Mutational study of a nanobody against an archaeal SRPBCC family protein

The nanobody covers a surface formed by a strand, neighbouring loops and one side of a helix on its target, an archaeal SRPBCC family protein. All structures and outcomes below are model-based predictions, untested by experiment.

Target sequence: MQDPNPLPWGAQDRFQAHFVVQQEIGNDTESWRLRRVARTRLKTTGHFGSKKIIGVTWEGGKLAEDLNADSSLNEMIASQSVNDATIFVDPTDNGIRIYGKWKNSYDFGITKELFDIYNNIAGYIKKIN

Starting nanobody: QVQLQESGGGLVQAGGSLRLSCAASGTILSINTVGWYRQAPGKERELVAGIIGDVMIGYADSVKGRFTISRDNAKNTVYLQMNSLKPEDTAVYYCAVTTKFTLGGPDAYQYWGQGTQVTVSS

Structure prediction before any mutation:
């Protein structure tokens, strides 16, 4: 299972992919960065390896506040597997990345539904001043 | 239904640069992923860079920071900018496309170009 935190030097995976939102990073301050950090928090039920998502909230800065207000998006996320519903957003030197838990980036696969969820999140990112 | 034409290969000295192009024609609206593979003599094809849509981009560790994949939708063309080339980059480079949302596994790619040779001299 790939570590969802930023990769250290000498990262373990052979091939890595991120959804990157291109954005001019003119005033890259700590406040600017913190506003654009978000991660899902999943409430699940079940046991015996058969977990079901019953709630999705976001933790982070302004982006997380905005995403929490979109019940339709969060219902779409709740329909995903636990792995796919685990979503991280953070700024990098080259843009703002959206990513999740990847089993093997060399054999990376993403459903159209999950790709569309990432596109929706990208829309929120682009609106933050 | 999709035809792919690579170009831009050739001979270059180590440290040099090349830009590969992959022009797609045909029914391209259903194409979701483009990958660049390479194959050196006696080796299996390996994925070096891929792009899903215009935004999800991946690179092999051996080319990260040196190669950049990009897409020009108006021209239905995908590029691979290769900088700081090394003799180890010598290979035939293939572009491949699929309707699937995947960056790996050559079995997932539906259409392949004929390849363009890149040779990096020491």
């Amino acid at each position: 299972m790939q570590d969802p935190n930023p990769l250290p030097w000498g990262a373990q995976d052979r091939f890595q992919a991120h959804f990157v939102v291109q954005q001019e990073i003119g005033n890259d301050t700590e406040s600017w960065r913190l506003r654009r950090v978000a991660r899902t928090r999943l409430k699940t039920t079940g046991h015996f390896g058969s977990k079901k998502i019953i709630g999705v909230t976001w933790e982070g800065g302004k982006l997380a506040e905005d995403l929490n207000a979109d019940s339709s998006l969060n219902e779409m996320i709740a329909s995903q597997s636990v792995n796919d519903a685990t979503i991280f957003v953070d700024p990098t030197d080259n843009g703002i990345r959206i990513y999740g838990k990847w089993k093997n980036s060399y054999d990376f696969g993403i459903t159209k539904e999950l790709f569309d969820i990432y596109n929706n999140i990208a829309g929120y990112i682009k609106k933050i001043n | 239904q999709v035809q792919l034409q690579e170009s831009g290969g050739g001979l270059v000295q180590a440290g040099g640069s090349l830009r590969l192009s992959c022009a797609a024609s045909g029914t391209i609206l259903s194409i979701n992923t483009v990958g660049w593979y390479r194959q050196a003599p006696g080796k299996e094809r390996e994925l070096v860079a891929g792009i899903i849509g215009d935004v999800m981009i991946g690179y092999a560790d051996s080319v990260k920071g040196r190669f950049t994949i990009s897409r020009d939708n108006a021209k239905n063309t995908v590029y691979l900018q290769m900088n700081s080339l090394k003799p180890e980059d010598t290979a035939v480079y293939y572009c491949a496309v699929t309707t699937k949302f995947t960056l790996g596994g050559p079995d997932a790619y539906q259409y392949w170009g004929q390849g363009t040779q890149v040779t990096v001299s020491s």

Residues are numbered sequentially along each chain, not by an antibody scheme. The binder's CDR2 runs along the target strand, with backbone hydrogen bonds from binder V55, I57 and Y59 to target V20, H18 and Q16. Binder M56 sits among target H18, F19, F108, I110 and Y118, while CDR3 meets the loop around target F108. Each round mutates the binder and compares it with the reference, the best design so far.

In round 1, introducing G104→Y gives much tighter predicted binding. This CDR3 glycine only grazes target Y106, D107 and F108, and the tyrosine is just as lightly engaged, near target I110 and T111. Elsewhere, binder framework residue D61 gains a salt bridge with target R14 and packs against target W102. The benefit may be indirect, with a less flexible CDR3 seating the binder better. This variant becomes the reference.

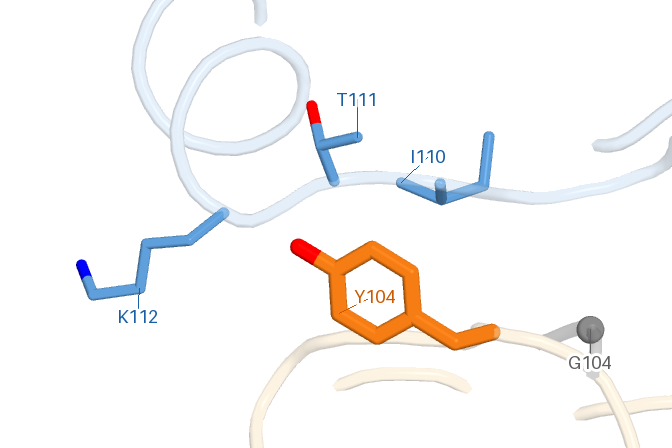
G104→Y near target I110, T111 and K112, with the old binder overlaid on the new pose (old side chain gray, new orange, target blue). Throughout, dashed lines are the polar contacts of just the one model drawn; the text follows the consensus of the predictions, so the two can differ.

In round 2, predicted binding with T99→E, Y104→G and G105→S worsens sharply. Among these CDR3 residues, T99 has no stable target contact and G105 just brushes target F108. The variant cannot be placed reliably. Undoing round 1 may contribute, but the three effects cannot be separated.

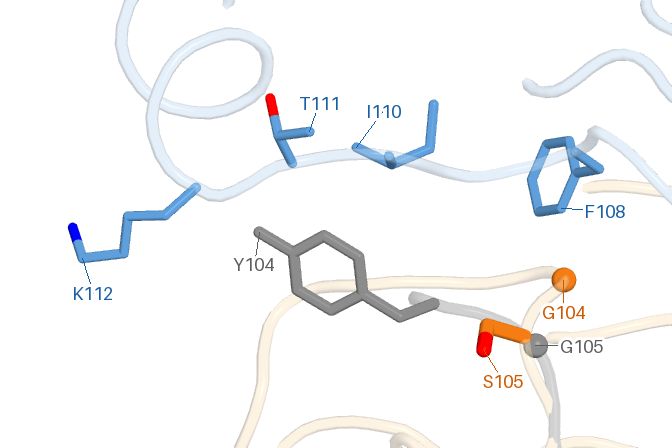
Y104→G and G105→S, overlaid on the reference pose, near target F108, I110, T111 and K112.

The round 3 variant, with Y59→I and L103→W, is predicted to be much the weaker binder. Binder I59 keeps the backbone bond to target Q16. In CDR3, L103 rests on target F108, whereas tryptophan reaches target A17 and G109. The pose shifts and binder I52 leaves target I110, suggesting that the larger ring may be hard to accommodate.

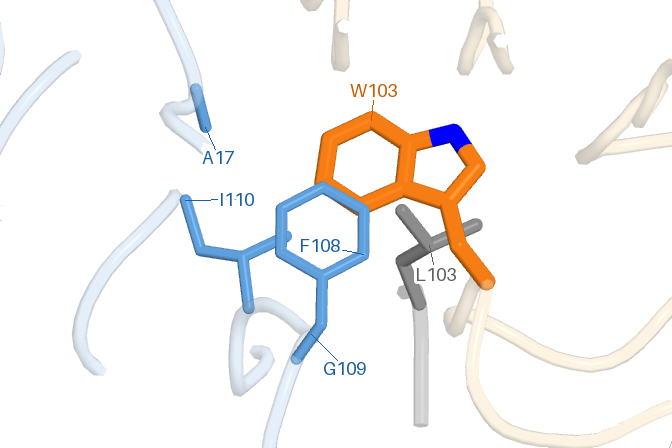
L103→W with target A17, F108, G109 and I110.

Introducing M56→R, G58→R and L103→A in round 4 gives far looser predicted binding. No dependable pose emerges. In the reference, binder M56 fills a largely hydrophobic pocket of target A17, H18, F19, I110, F115 and Y118, probably a poor place for a charge. Arginine may also crowd target F15 to A17, which binder G58 skims, and alanine offers target F108 less surface than leucine.

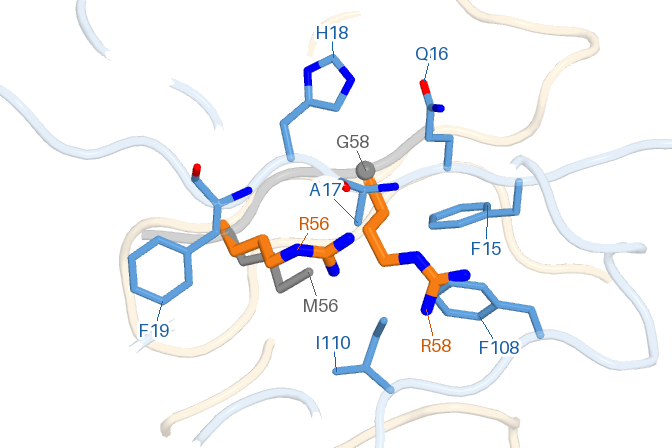
M56→R and G58→R, overlaid on the reference pose, with target F15 to F19, F108 and I110.

In round 5, modelled binding with Y59→Q and L103→G falls steeply. The variant has no well-defined pose. Glycine removes the side chain that covers target F108, and glutamine replaces an aromatic residue where the binder pairs with target Q16. Either could be responsible.

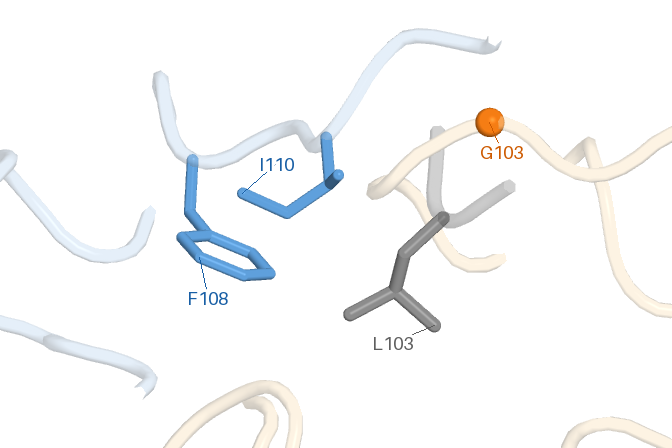
L103→G, overlaid on the reference pose, near target F108 and I110.

The round 6 variant, carrying T99→E, Y104→G and D107→S, is expected to bind far more weakly. Binder positions 99 and 107 make no lasting contact before or after, and G104 again grazes target Y106 to F108. The pose moves, and binder F101 gains packing and a backbone bond with target I110. However, binder I52, M56 and D61 lose their packing on target I110, A17 and W102, respectively.

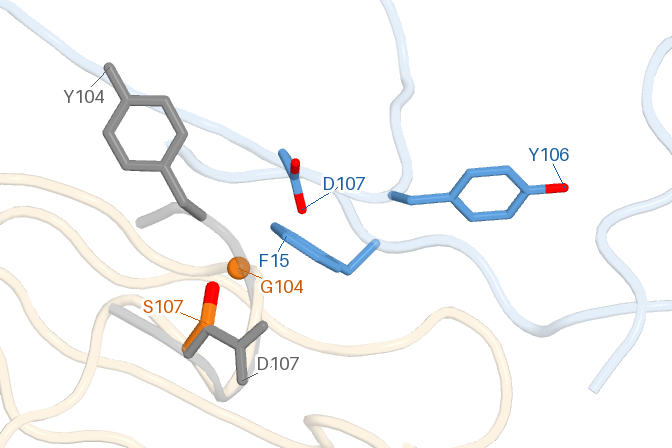
Y104→G and D107→S near target F15, Y106 and D107, with the old binder overlaid on the new pose.

In round 7, introducing V55→P loosens predicted binding greatly. Like valine, proline lies against target F19 and F115 and retains a backbone bond with target V20. Binder D61 loses target W102, but the contacts explain little. Proline's constrained ring and missing amide hydrogen may suit strand pairing poorly.

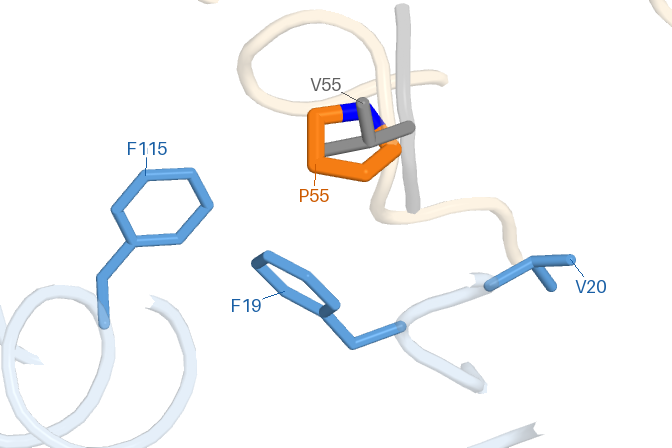
V55→P with target F19, V20 and F115.

In round 8, computed binding with Y59→N and Y104→N deteriorates markedly. The backbone bond to target Q16 survives, and binder N104 drifts toward target Y106 and D107. Binder M56 gains target W102, but I52 leaves target I110, and D61 loses both the salt bridge and the packing gained in round 1. This is consistent with position 104 influencing distant contacts, though position 59 lies closer to D61.

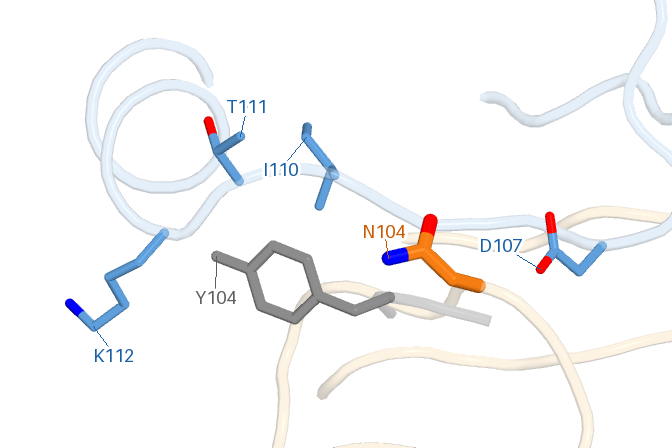
Y104→N near target D107, I110, T111 and K112.

The round 9 variant, with V55→S, M56→F and T99→R, is predicted to be the weaker binder. Serine keeps target F19 and adds a hydrogen bond to the backbone of target V20, but gives up target F115. Phenylalanine misses target F115 and Y118, and binder R99 finds no partner. In the shifted pose, binder Y104 gains target F108, while I52 and D61 lose target I110 and W102. Reduced coverage of the helix is a plausible cause.

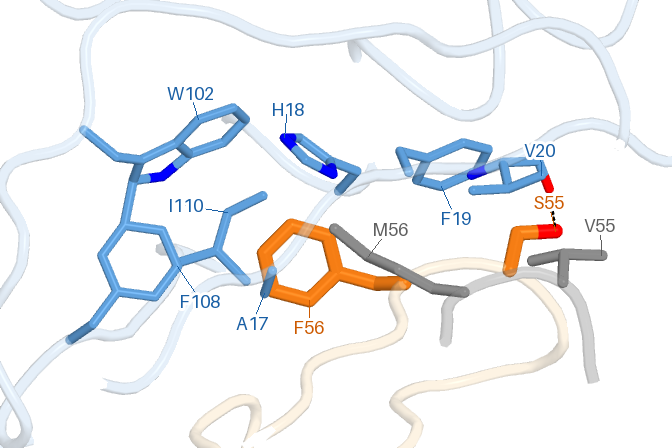
M56→F and V55→S with target A17 to V20, W102, F108 and I110.

Introducing N32→L, K100→R and Y104→G in round 10 gives looser predicted binding. Binder positions 32, in CDR1, and 100, in CDR3, stay clear of the target, and G104 lightly meets target F108 to I110. Binder L47 gains a backbone bond to target S105, while I52 loses target I110. Given round 1, the return to glycine is the likeliest cause.

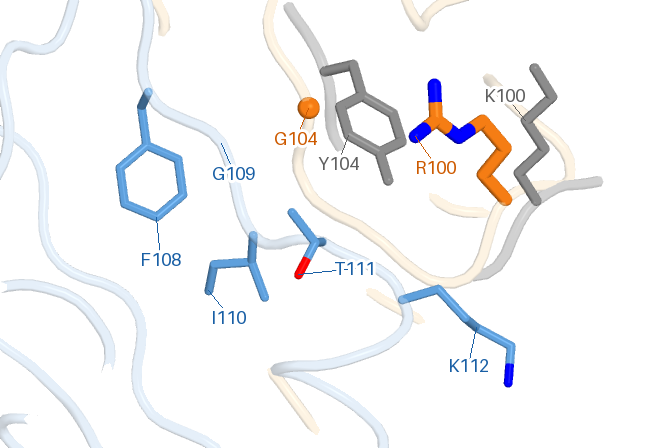
Y104→G and K100→R near target F108 to K112.

In round 11, predicted binding with I57→V, T102→S and G105→A declines sharply. No reliable pose is available to explain why. In the reference, binder I57 bonds to target H18 through its backbone, which valine could also do. Serine removes a methyl group from T102, which rests on target T111, and alanine adds one beside target F108.

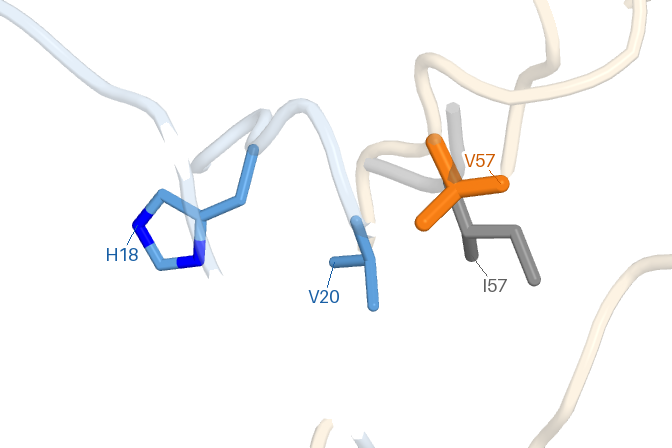
I57→V with target H18 and V20.

The round 12 variant, G105→N, is expected to be much the weaker binder. The slight contact with target F108 gives way to one with target D107. Binder M56 trades target A17 for F108, and binder F101 engages target I110, but I52 loses that residue and D61 loses its salt bridge. This single mutation suggests that CDR3 needs the small size or backbone freedom of glycine here.

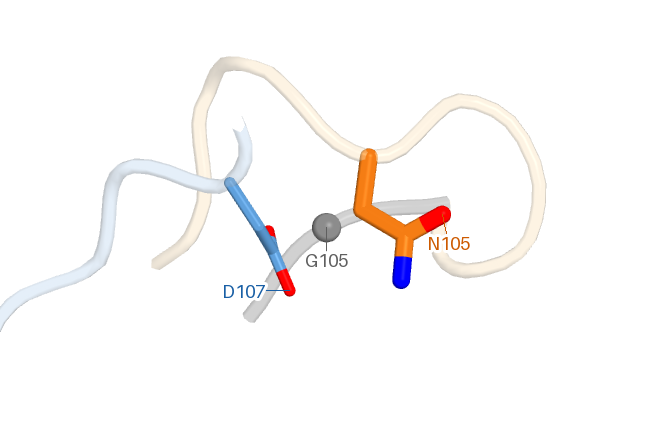
G105→N beside target D107.

In round 13, introducing I52→G and Y59→H leads to far looser computed binding. The variant has no convincing placement. Glycine removes a CDR2 side chain that spans target I110 and F115, probably exposing hydrophobic surface. Histidine at the pairing with target Q16 may also contribute.

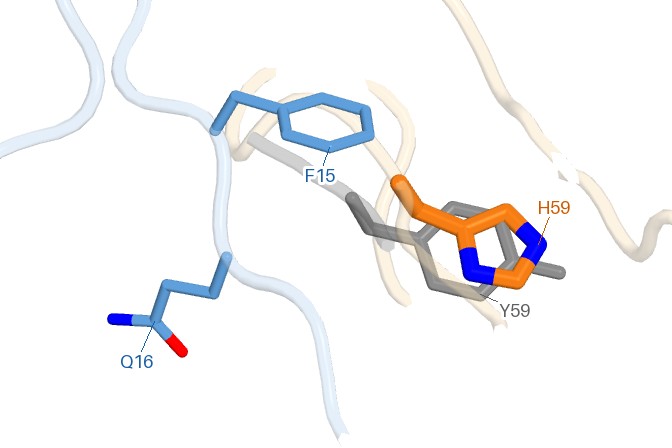
Y59→H with target F15 and Q16.

In round 14, predicted binding with G53→E and I57→V improves. Binder G53 in CDR2 has no stable contact, whereas glutamate lies against target F115, presumably through the nonpolar part of its side chain. Valine preserves the backbone bond to target H18, and binder L47 gains one to target S105. The added helix contact may help, although neither mutation is tested alone. Both enter the reference.

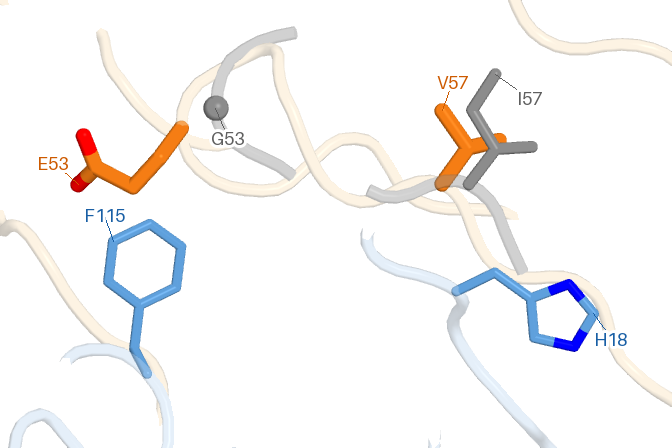
I57→V and G53→E with target H18 and F115.

The round 15 variant, with V57→R, Y59→S and F101→T, is predicted to bind far more weakly. Its pose is unresolved. Binder V57 and Y59 pair with target H18 and Q16, and their replacements may support the strand less well. Threonine also removes the CDR3 ring that lies against target K112.

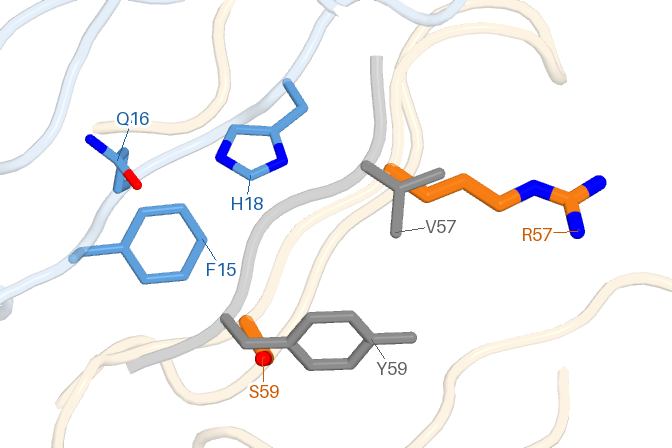
V57→R and Y59→S, overlaid on the reference pose, with target F15, Q16 and H18.

Introducing G50→I, L103→Q and Y104→L in round 16 gives tighter predicted binding. Binder G50 in CDR2 scarcely reaches target F15, whereas isoleucine packs against both F15 and F108. Binder I52 and A60 also gain packing on target F115 and F15, respectively. CDR3 gives up some contact: position 103 loses the backbone bond it has to target I110 in the reference, and position 104 leaves target T111 to skim D107 to G109. Filling the space beside the two aromatic rings plausibly outweighs these losses. All three mutations enter the reference.

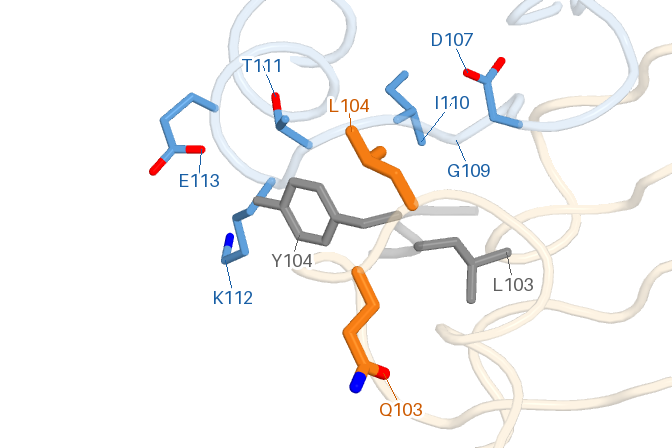
Y104→L and L103→Q near target D107 and G109 to E113.

In round 17, modelled binding with I50→G, M56→F and G105→S worsens greatly. Glycine gives up the packing on target F15 and F108, phenylalanine trades target F115 for F108, and serine loses the backbone bond that G105 now makes to target F108. Binder E44 and E46 leave target Y106, and L47 loses its bond to target S105. New contacts from binder I52 to target F108 and G109, and from binder K64 to target Q16, apparently do not compensate.

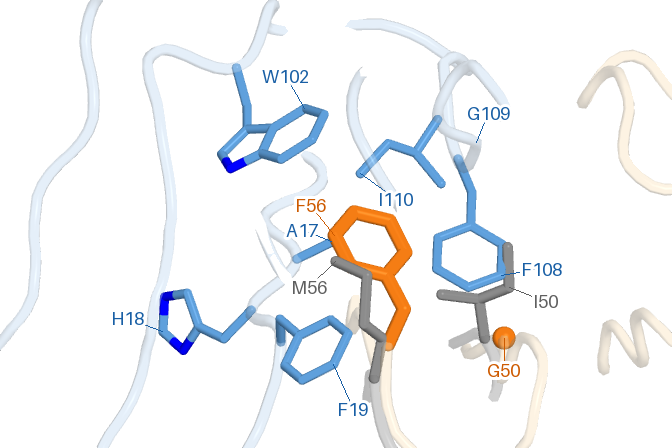
M56→F and I50→G with target A17 to F19, W102 and F108 to I110.

The best design is the round 16 variant, which differs from the start by G50→I, G53→E, I57→V, L103→Q and G104→L. It has a confidently modelled interface and is predicted to bind far better than the starting nanobody.

Final nanobody: QVQLQESGGGLVQAGGSLRLSCAASGTILSINTVGWYRQAPGKERELVAIIIEDVMVGYADSVKGRFTISRDNAKNTVYLQMNSLKPEDTAVYYCAVTTKFTQLGPDAYQYWGQGTQVTVSS

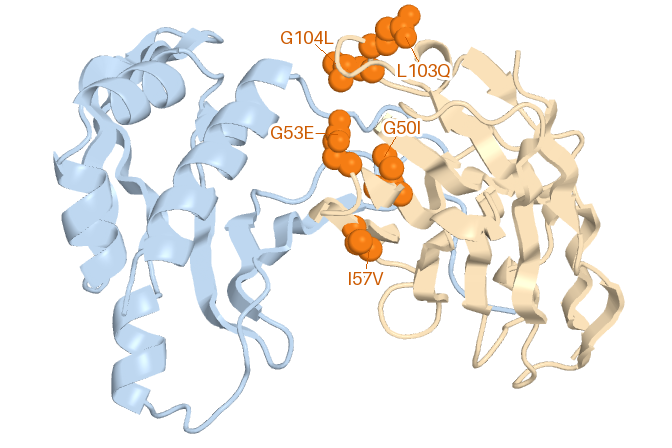
The final complex, with the target pale blue, the binder pale orange and side chains that differ from the start as orange spheres.

For this target, the predictions favor a CDR2 that pairs with the strand through binder positions 55, 57 and 59 and covers the adjacent hydrophobic surface. That means aliphatic side chains at binder 50, against target F15 and F108, and at 52 and 55, against target F115. Flexible methionine suits the pocket at binder 56, and E53 and F101 extend coverage of the helix. In the framework, binder D61 supplies a negative charge for target R14, while E44, E46 and L47 hold the loop at target S105 and Y106.

In CDR3, the predictions favor tyrosine or leucine over glycine at 104, and glycine at 105, while 103 can be polar when I50 is present. Proline at 55 and asparagine at 105 are each disfavored on their own. Replacing binder M56 or Y59 also accompanies weaker predicted binding in every case, although always alongside other mutations.